Substitutions in an antibody Fv designed against a Stachybotrys Ecp2-domain protein

The surface covered by this binder was made up of an acidic loop, a second loop bearing a tryptophan, and the neighbouring β-strands. It belonged to an Ecp2 effector protein domain-containing protein from Stachybotrys, and the sequence used may represent one domain of that protein. Every structure and binding effect described here was computed, and none was measured.

Target sequence: MRVSGLLAIVPLIAGVQSQGVGVGVKFEVSTNLEDCNAARPFVGWAGWYDDVDECNQLLDPVPNPRYGNAARATLVNPGWAVELFSELNCWGDSIYLDTPYACEATASGAVLHSWRLVRT

Starting Fv: VH: QVQLQQSGPEVVKPGASVKMSCKASGYTFTGFSMHWVRQKPGQGLDWIGYIKPKDGYTDYDEKFKGKATLTSDTSTSTAYMELSSLRSEDTAVYYCARLSERYAASGAWAYWGQGTLVTVSS VL: DIVMTQSPDSLAVSLGERVTMNCKSSQSLHRPHHGKNSLAWYQQKPGQSPKLLIYWASTRDSGVPDRFSGSGSGTDFTLTISSVQAEDVAVYYCQQGYSKPTFGGGTKLEIK

Structure prediction before any mutation:
């Protein structure tokens, strides 16, 4: 936090990311637990504080959808977690990511379809 | 101070369409999904579907696909439901409802509109 | 869809009596990571919209009198009114929020 005239700091307002944008959790989805443990994800997301409790559909229906039943967090800020669900709309069975680099998979092998940032 | 104010009762003929409104106040409209529920006379409650005002996403119970269409207008903080091809069995009170901001994960609706009666009569 | 079954369909009791009504789901509503069940109870008085009484199976919403309590877990849930008052005349509905929302058929409470 320095006044103008210093090289590196400013702009606290120089880009959106420099304003201390609130990311609670970053996470990655993998096809299965084996791929998750081998650090082979196919997609990653960030849960922003402003969107806490809002449900996010993980993938749109597209001609070549990627499917996965496992995920891990890669960043967890204290007090935050991500819950991922086997159904759209944050319904159904779920996994819960509150520890960085700890892979979780649905017990049934069900594909993950939605997620939300939650407070712990 | 969360309030959901619904439009007034409608009397329509079979085959017609009706569009009702649910005006929200006392909270950030784009921050919460709006759910819709039907109650036929003297009967229980049926979930119809919901809309996420932030991006317009909708989902419907299967029996309301093709019957109900949910939209919203963020500039007026108003959600809409249009019912098409109405029949006498569509006579009901229709409610809008919103999840609790504190316990949304519970799936409980803390806020309900007063209901819009739709009467389909020949 | 998760089927919700309420019993009894109706009750008639005297003022001050203890009332118990039941709700059963066709599958577990337990969320292990929350340690809670996605079950809500609503009161609907004649001519009014539903009002939330209980969420997470046993937590009273703000402003709900202490005489209302919820209990149960998994698939079996109970709403209890410890001492029924005249203003408690209503239909009571349970609702699951684990998946696509579904409601029980209701229990009608009357004062005899």
């Amino acid at each position: 936090m320095r006044v103008s005239g210093l090289l590196a700091i400013v702009p606290l307002i120089a880009g959106v990311q420099s304003q201390g944008v609130g990311v609670g959790v970053k996470f990655e989805v993998s096809t299965n637990l084996e791929d998750c443990n081998a650090a082979r994800p196919f997609v990653g997301w960030a849960g922003w504080y402003d969107d806490v409790d809002e449900c996010n559909q993980l993938l749109d229906p597209v001609p070549n959808p990627r499917y996965g039943n496992a995920a891990r967090a890669t960043l967890v800020n204290p007090g935050w977690a991500v819950e991922l669900f086997s159904e759209l709309n944050c319904w159904g069975d779920s996994i819960y990511l509150d520890t960085p680099y700890a892979c979780e998979a649905t017990a049934s092998g069900a594909v993950l379809h939605s997620w939300r940032l939650v407070r712990t | 101070q969360v309030q959901l104010q619904q439009s007034g009762p409608e009397v329509v003929k079979p085959g017609a369409s009706v569009k009702m409104s649910c005006k929200a106040s006392g909270y950030t409209f784009t921050g919460f999904s709006m759910h819709w529920v039907r109650q036929k006379p003297g009967q229980g409650l049926d979930w119809i579907g919901y809309i996420k005002p932030k991006d317009g996403y909708t989902d419907y119970d299967e029996k309301f696909k093709g019957k109900a269409t949910l939209t919203s207008d963020t500039s007026t903080s108003t959600a809409y439901m249009e019912l098409s091809s109405l029949r006498s069995e569509d006579t009901a009170v229709y409610y809008c409802a919103r999840l609790s901001e504190r316990y949304a994960a519970s799936g409980a609706w803390a806020y309900w509109g007063q209901g819009t009666l739709v009467t389909v009569s020949s | 869809d998760i089927v919700m079954t309420q019993s009894p369909d109706s009750l008639a009791v005297s003022l001050g009596e203890r009332v118990t009504m039941n709700c059963k789901s066709s599958q577990s509503l337990h969320r292990p990571h929350h340690g809670k069940n996605s079950l809500a109870w609503y009161q609907q008085k004649p001519g009014q919209s539903p009002k939330l009484l209980i969420y997470w199976a046993s937590t009273r919403d703000s402003g709900v009198p202490d005489r209302f309590s919820g209990s149960g877990s998994g698939t079996d849930f109970t709403l209890t009114i410890s001492s029924v008052q005249a203003e408690d005349v209503a239909v009571y509905y349970c609702q699951q929020g684990y998946s696509k929302p579904t409601f029980g058929g209701g229990t009608k409470l009357e004062i005899k």

Numbering runs sequentially along each chain. Binder residues are labelled VH or VL, and all others belong to the target. In the starting model, VH Trp47, VL Lys100 and VL Pro101 gathered around target Trp91. CDR-H2 reached the acidic loop and Asn89, while CDR-L1 lay against the strands at Glu83, Phe85 and Tyr96. Each step was built on the current lead, the best design up to that point, and compared with it.

Step 1. With VL Tyr98Ile and VL Pro101Ile in CDR-L3, predicted binding was much weaker. Tyr98 of VL had packed against target Gly92 and formed a backbone-to-backbone hydrogen bond with it, while VL Pro101 had rested on Trp91. The variant could not be placed reliably, so its contacts were unknown. Exchanging an aromatic ring and a rigid proline for β-branched residues may have reshaped the loop. The starting design remained the current lead.

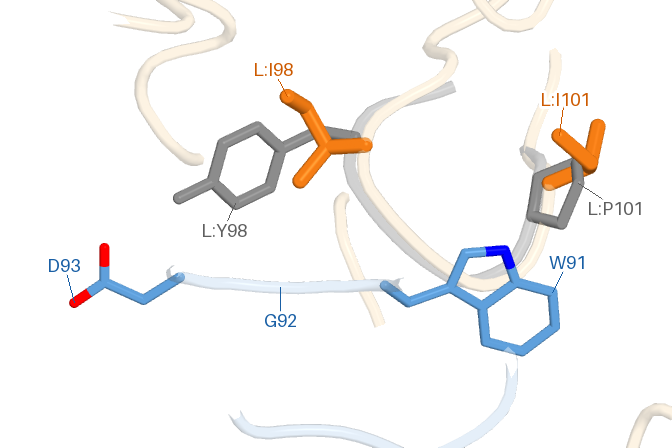
VL Tyr98Ile and Pro101Ile, overlaid on the earlier pose near target Trp91, Gly92 and Asp93, with old side chains in gray, new ones in orange and target residues in blue. The close-ups each come from a single predicted structure, whose polar contacts are dashed; the text counts only contacts that most of the models share.

Step 2. The combination of VH Tyr50Phe, VH Tyr57Thr and VH Ala105Leu was predicted to strengthen binding. In CDR-H2, Phe50 gave up the tyrosine's hydrogen bond to target Asn89 but packed on both Asn89 and Trp91. The smaller VH Thr57 only grazed Gln57, where tyrosine had packed. In CDR-H3, Leu105 lay against Arg116, which alanine had scarcely reached. Added nonpolar contact plausibly outweighed the losses, although no substitution could be credited alone. All three were carried forward.

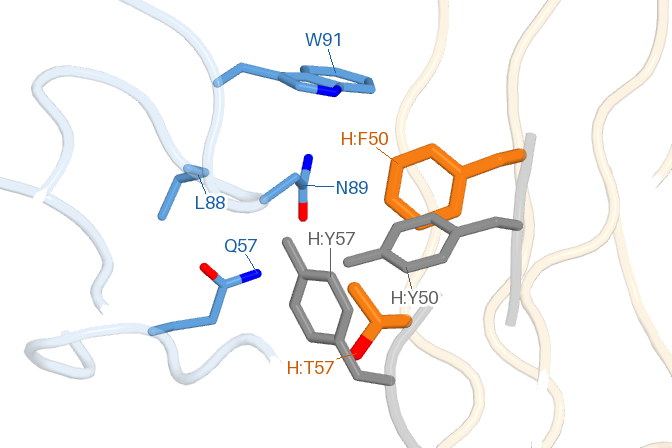
VH Tyr50Phe and Tyr57Thr with target Gln57, Leu88, Asn89 and Trp91.

Step 3. Predicted affinity fell when VH Tyr103Glu was paired with VH Leu105Ala. VH Tyr103 had packed on target Asp53 and hydrogen-bonded through its backbone to Arg116, whereas glutamate made no lasting contact. VH Ala105 again fell short of packing on Arg116. CDR-H3 thus lost bulk and gained a negative charge near an acidic loop, and either could have contributed. Neither substitution was kept.

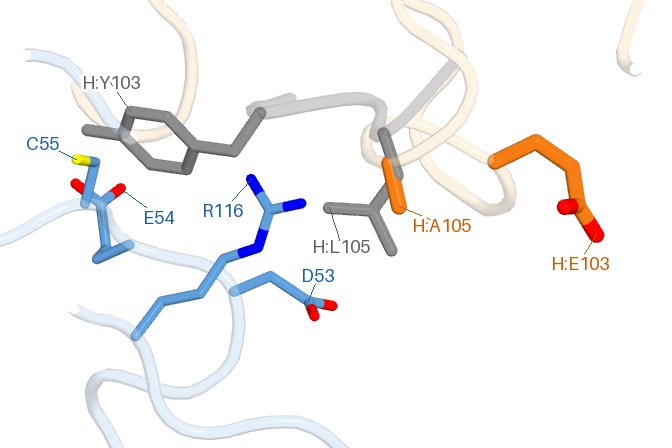
VH Leu105Ala and Tyr103Glu with target Asp53, Glu54, Cys55 and Arg116.

Step 4. VH Phe32Leu in CDR-H1 and VL Gly97Ser in CDR-L3 were together predicted to be beneficial. Their own contacts did not explain this: VH position 32 had no steady contact before or after, and VL position 97 merely brushed target Trp91. Elsewhere, however, VH Leu105 extended its packing to Asp53 and Val118, and VL Arg31 packed on Phe85. The pair may have acted indirectly by adjusting how the loops sat. This variant became the current lead.

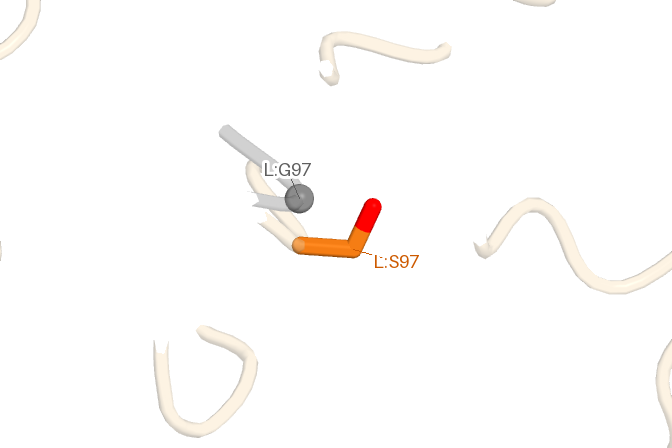
VL Gly97Ser, with no target residue near enough to be drawn.

Step 5. A variant carrying VH His35Ser, VL Arg31Leu and VL Pro101Val scored far below the current lead in predicted binding. VH His35 and VL Pro101 had both flanked target Trp91. VL Arg31 had packed on Phe85 and hydrogen-bonded to the Gly92 backbone, despite lying near the positive charge of Arg116. No dependable pose emerged. Leucine would remove that repulsion but could not supply the side-chain hydrogen bond, and the other changes probably disturbed the tryptophan's surroundings. The set was discarded.

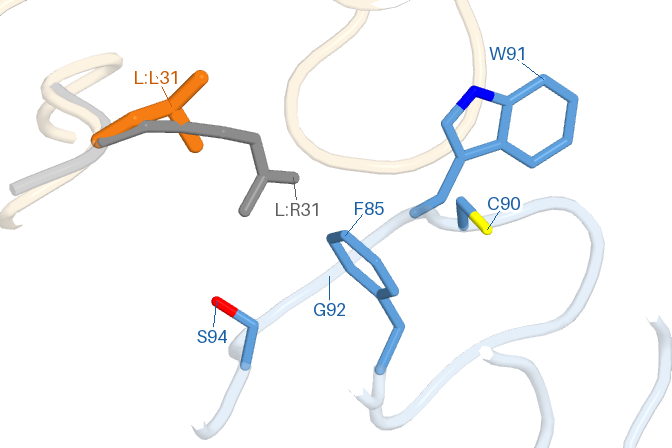
VL Arg31Leu, overlaid on the earlier pose beside target Phe85, Cys90, Trp91, Gly92 and Ser94.

Step 6. Introducing VH Ser100Asp and VH Glu101Pro was predicted to be neutral. Neither original CDR-H3 residue had engaged the target steadily. VH Asp100 did not either, and VH Pro101 made only glancing contact with Asp53. This part of the loop seemed to tolerate changes in charge and flexibility, and the current lead was retained.

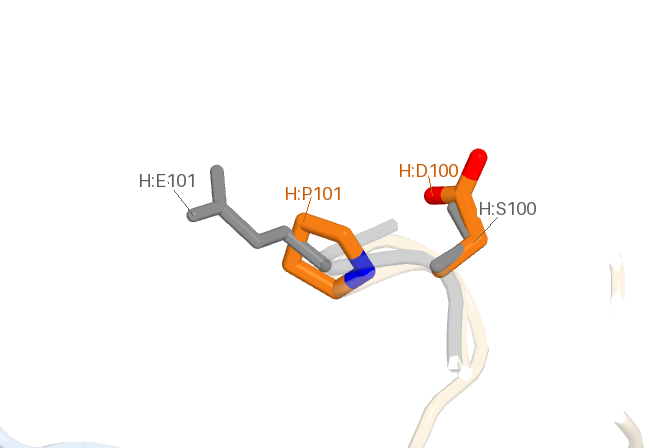
VH Glu101Pro and Ser100Asp, with no target residue close enough to appear.

Step 7. VH Phe50Tyr, VH Leu105Pro and VL Tyr98Trp were jointly predicted to weaken binding. VH Tyr50 recovered the hydrogen bond to target Asn89. VH Pro105 kept contact with Asp53 and formed a backbone hydrogen bond to Arg116, but no longer packed on Arg116 or Val118. VL Trp98 preserved the packing on Gly92 and Asp93 and the backbone bond, while losing tyrosine's hydrogen bond to Asp93. CDR-H1 gained contacts with the acidic loop, but VH His35 left Trp91 and VH Thr57 left Gln57. The gains apparently did not repay the lost packing, and the variant was dropped.

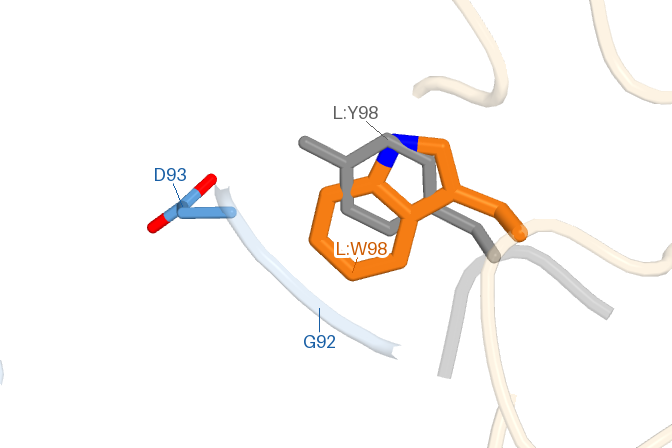
VL Tyr98Trp beside target Gly92 and Asp93.

Step 8. After the adjacent substitutions VL Ser97Tyr and VL Tyr98Thr, predicted affinity fell sharply. Despite its size, VL Tyr97 still only brushed target Trp91. VL Thr98 held the backbone bond to Gly92 but lost the ring's packing and the hydrogen bond to Asp93. VL Arg31 also lost its bond to Gly92, and VH Leu105 withdrew from Asp53 and Val118, though VH Ser33 and VH Ala104 gained contacts. An aromatic ring moved one position along evidently could not do the same job. The current lead stood.

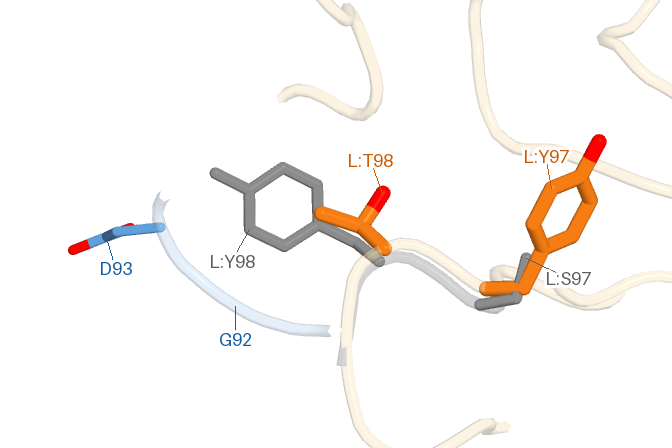
VL Tyr98Thr and Ser97Tyr with target Gly92 and Asp93.

Step 9. The substitutions VL His33Met, VL Ser99Tyr and VL Pro101Phe were predicted to be strongly deleterious. In the current lead, these positions had respectively packed on target Tyr96, hydrogen-bonded to Glu87 and packed on Trp91. The variant's placement was too uncertain to assign contacts. Two large rings may have crowded CDR-L3 where compact residues had fitted, but the methionine's share was unknown. None was adopted.

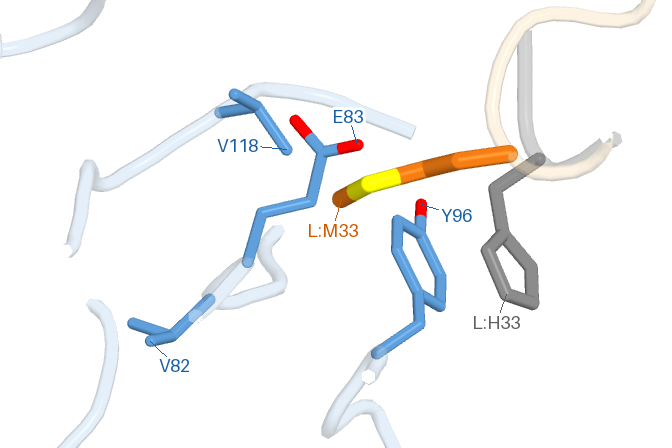
VL His33Met, overlaid on the earlier pose near target Val82, Glu83, Tyr96 and Val118.

Step 10. With VH Asp55Glu, VL Arg31Thr and VL Tyr98Asp, predicted binding was far weaker. VH Asp55 had only skimmed target Gln57, whereas both VL residues had gripped Gly92. No reliable pose was obtained. Threonine was probably too short to replace arginine, and aspartate would bring a negative charge close to Asp93, making the VL changes the likelier causes. The current lead was unchanged.

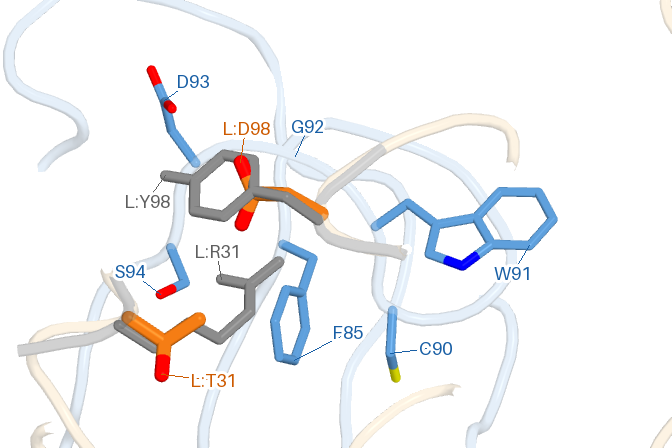
VL Tyr98Asp and Arg31Thr, overlaid on the earlier pose with target Phe85, Cys90, Trp91, Gly92, Asp93 and Ser94.

Step 11. Combining VL Ser97Tyr with VL Lys100Glu lowered predicted affinity. VL Tyr97 again added little. VL Lys100 had packed on target Trp91, as a lysine's long aliphatic stem can, and glutamate exchanged this for a backbone hydrogen bond to Glu87. VH Leu105 also lost Val118. New polar contacts, from VH Ser33 to Asn89 and VH Lys52 to Glu54, apparently did not compensate. The pair was set aside.

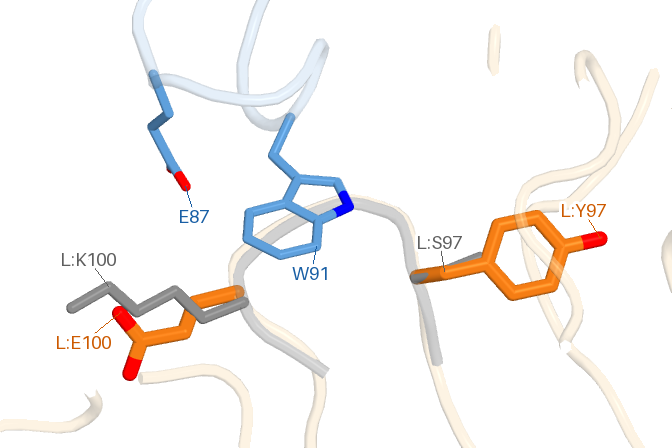
VL Lys100Glu and Ser97Tyr with target Glu87 and Trp91.

Step 12. VH Leu99Ile in CDR-H3 and VL His30Leu in CDR-L1 left predicted binding about the same. Neither position contacted the target steadily, before or after. The salt bridge from VH Lys54 to Asp51 and the packing of VH Leu105 on Val118 both disappeared, suggesting that neither was indispensable. The current lead was kept.

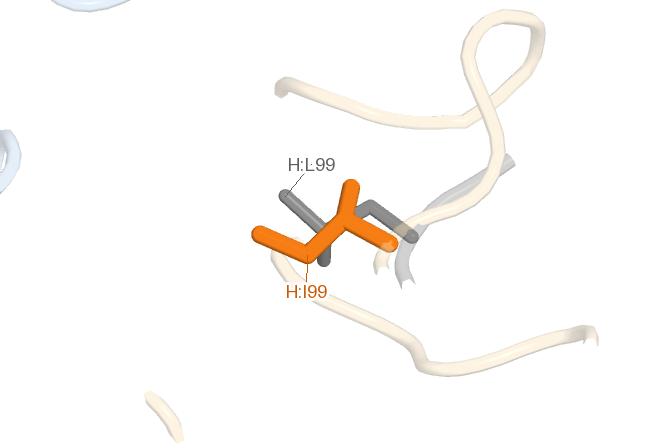
VH Leu99Ile, with no target residue within drawing range.

Step 13. Pairing VH Phe50Tyr with VH Leu105Gly was predicted to weaken binding greatly. VH Tyr50 again hydrogen-bonded to target Asn89, as did VH Asp59, while VH His35 again lost Trp91. VH Gly105 offered only a backbone hydrogen bond to Arg116, surrendering all of leucine's packing, although VH Ala104 now reached Asp53. As in step 7, extra hydrogen bonds seemed a poor trade for nonpolar contact, but the two positions could not be separated. Both substitutions were rejected.

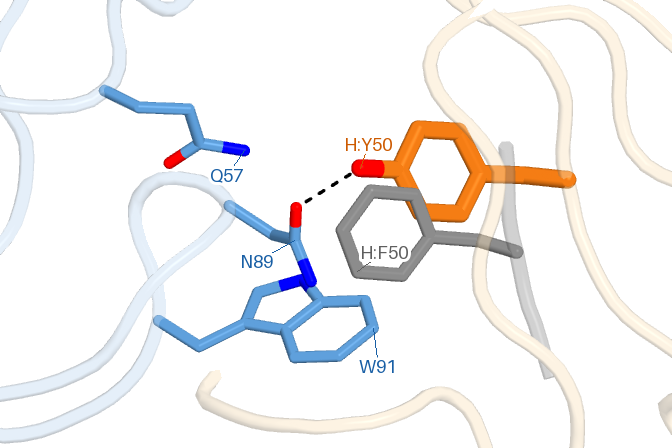
VH Phe50Tyr with target Gln57, Asn89 and Trp91.

Step 14. Predicted affinity fell steeply with VH Phe50Tyr, VH Asp55Tyr and VL Tyr98Thr, and the model gave no trustworthy arrangement of the complex. The changes altered the ring against target Asn89 and Trp91, enlarged a marginal residue near Gln57, and removed the ring over Gly92 and Asp93. The last echoed step 8, though it was not isolated here either. The current lead stayed in place.

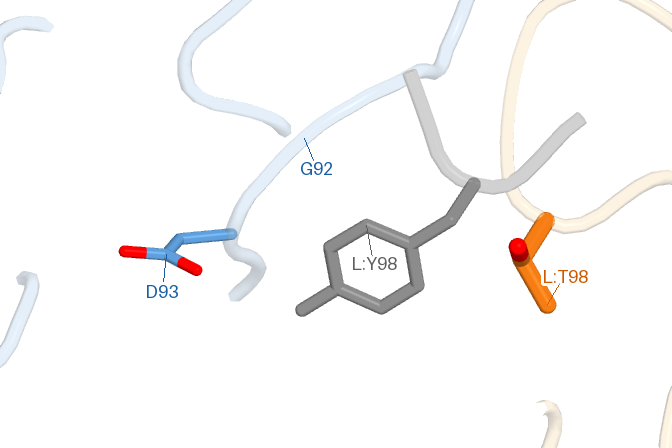
VL Tyr98Thr near target Gly92 and Asp93.

Step 15. A variant with VH Gly31Ser and VL Tyr98Trp scored level with the current lead in predicted binding. VH Ser31, like glycine, only grazed target Glu54. VL Trp98 lost the hydrogen bond to Asp93 but retained the packing and the backbone bond to Gly92. Elsewhere, VH Ser33 bonded to Asn89, VH Lys52 paired with Glu54, and VL Arg31 was no longer close to Arg116. The ring therefore seemed more important than the hydroxyl, and the decline in step 7 more likely arose in VH. The variant was not carried forward.

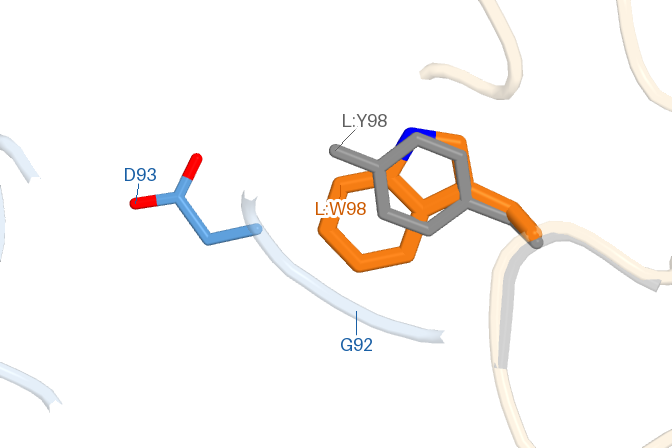
VL Tyr98Trp against target Gly92 and Asp93.

Step 16. VL His33Ile together with VL Tyr98Lys was predicted to be highly deleterious. VL Ile33 spread its packing from target Tyr96 to Ser94 and Ile95, and VL Lys98 formed a salt bridge with Asp93 while keeping the backbone bond to Gly92. However, the ring's packing was gone, and VL Arg31 lost its hold on Phe85. Complementary charge was apparently no replacement for these contacts, and the current lead was retained.

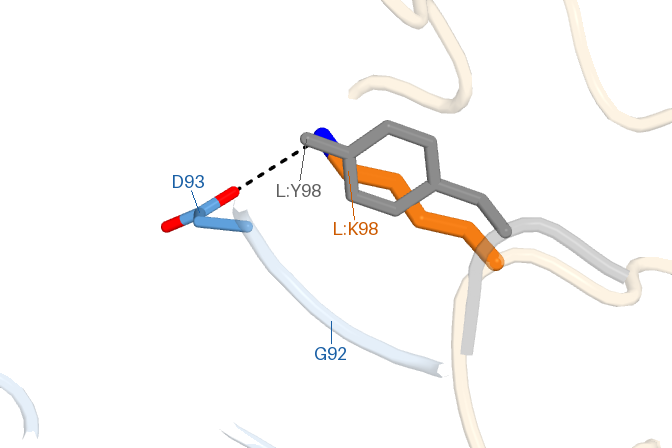
VL Tyr98Lys with target Gly92 and Asp93.

Step 17. When VL Arg31Phe was combined with VL Tyr98Asn, predicted binding was much weaker. The variant could not be positioned with confidence. Phenylalanine could not reproduce arginine's side-chain hydrogen bond to target Gly92, and asparagine offered little surface to cover Gly92 and Asp93, so the loop probably lost support from both. Neither substitution was kept.

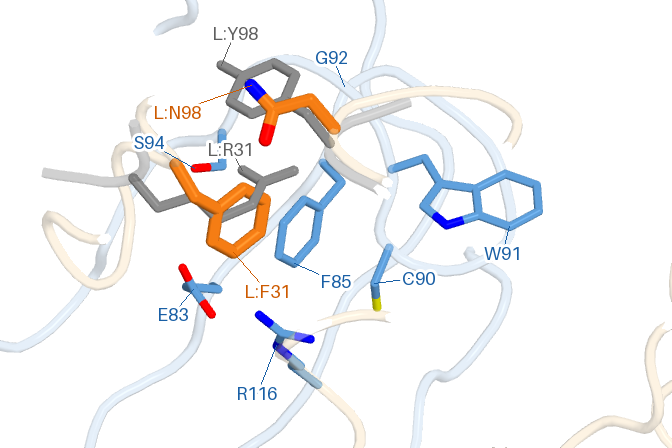
VL Arg31Phe and Tyr98Asn, overlaid on the earlier pose with target Glu83, Phe85, Cys90, Trp91, Gly92, Ser94 and Arg116.

The best design overall came from step 4 and carried VH Phe32Leu, Tyr50Phe, Tyr57Thr and Ala105Leu, plus VL Gly97Ser. Its predicted binding was far stronger than that of the starting Fv, although the modelled interface was only moderately confident.

Final Fv: VH: QVQLQQSGPEVVKPGASVKMSCKASGYTFTGLSMHWVRQKPGQGLDWIGFIKPKDGTTDYDEKFKGKATLTSDTSTSTAYMELSSLRSEDTAVYYCARLSERYALSGAWAYWGQGTLVTVSS VL: DIVMTQSPDSLAVSLGERVTMNCKSSQSLHRPHHGKNSLAWYQQKPGQSPKLLIYWASTRDSGVPDRFSGSGSGTDFTLTISSVQAEDVAVYYCQQSYSKPTFGGGTKLEIK

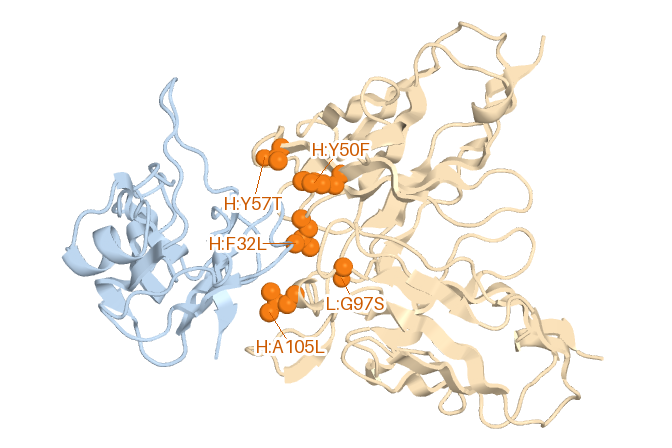
The whole final complex, with the target in pale blue, the binder in pale orange and side chains that differ from the start as orange spheres.

The predictions favored a binder that enclosed target Trp91 with VH His35, Trp47 and Phe50 and VL Lys100 and Pro101. They favored a large aromatic residue at VL position 98, tyrosine or tryptophan, over Gly92 and Asp93, with VL Arg31 bridging Phe85 and the Gly92 backbone. At VH position 105 they favored a bulky aliphatic side chain such as leucine against Asp53, Arg116 and Val118. Around this core, VH Lys52 and Lys54 met the acidic loop, VL Ser99 bonded to Glu87, and VL His33 and His34 contacted Tyr96 and Glu83.

Because substitutions were always combined, these preferences remain inferences. The changes to avoid, by prediction, were nonaromatic residues at VL position 98, replacement of VL Arg31 or VL Pro101, loss of leucine's reach at VH position 105, and giving up packing for an extra hydrogen bond or salt bridge.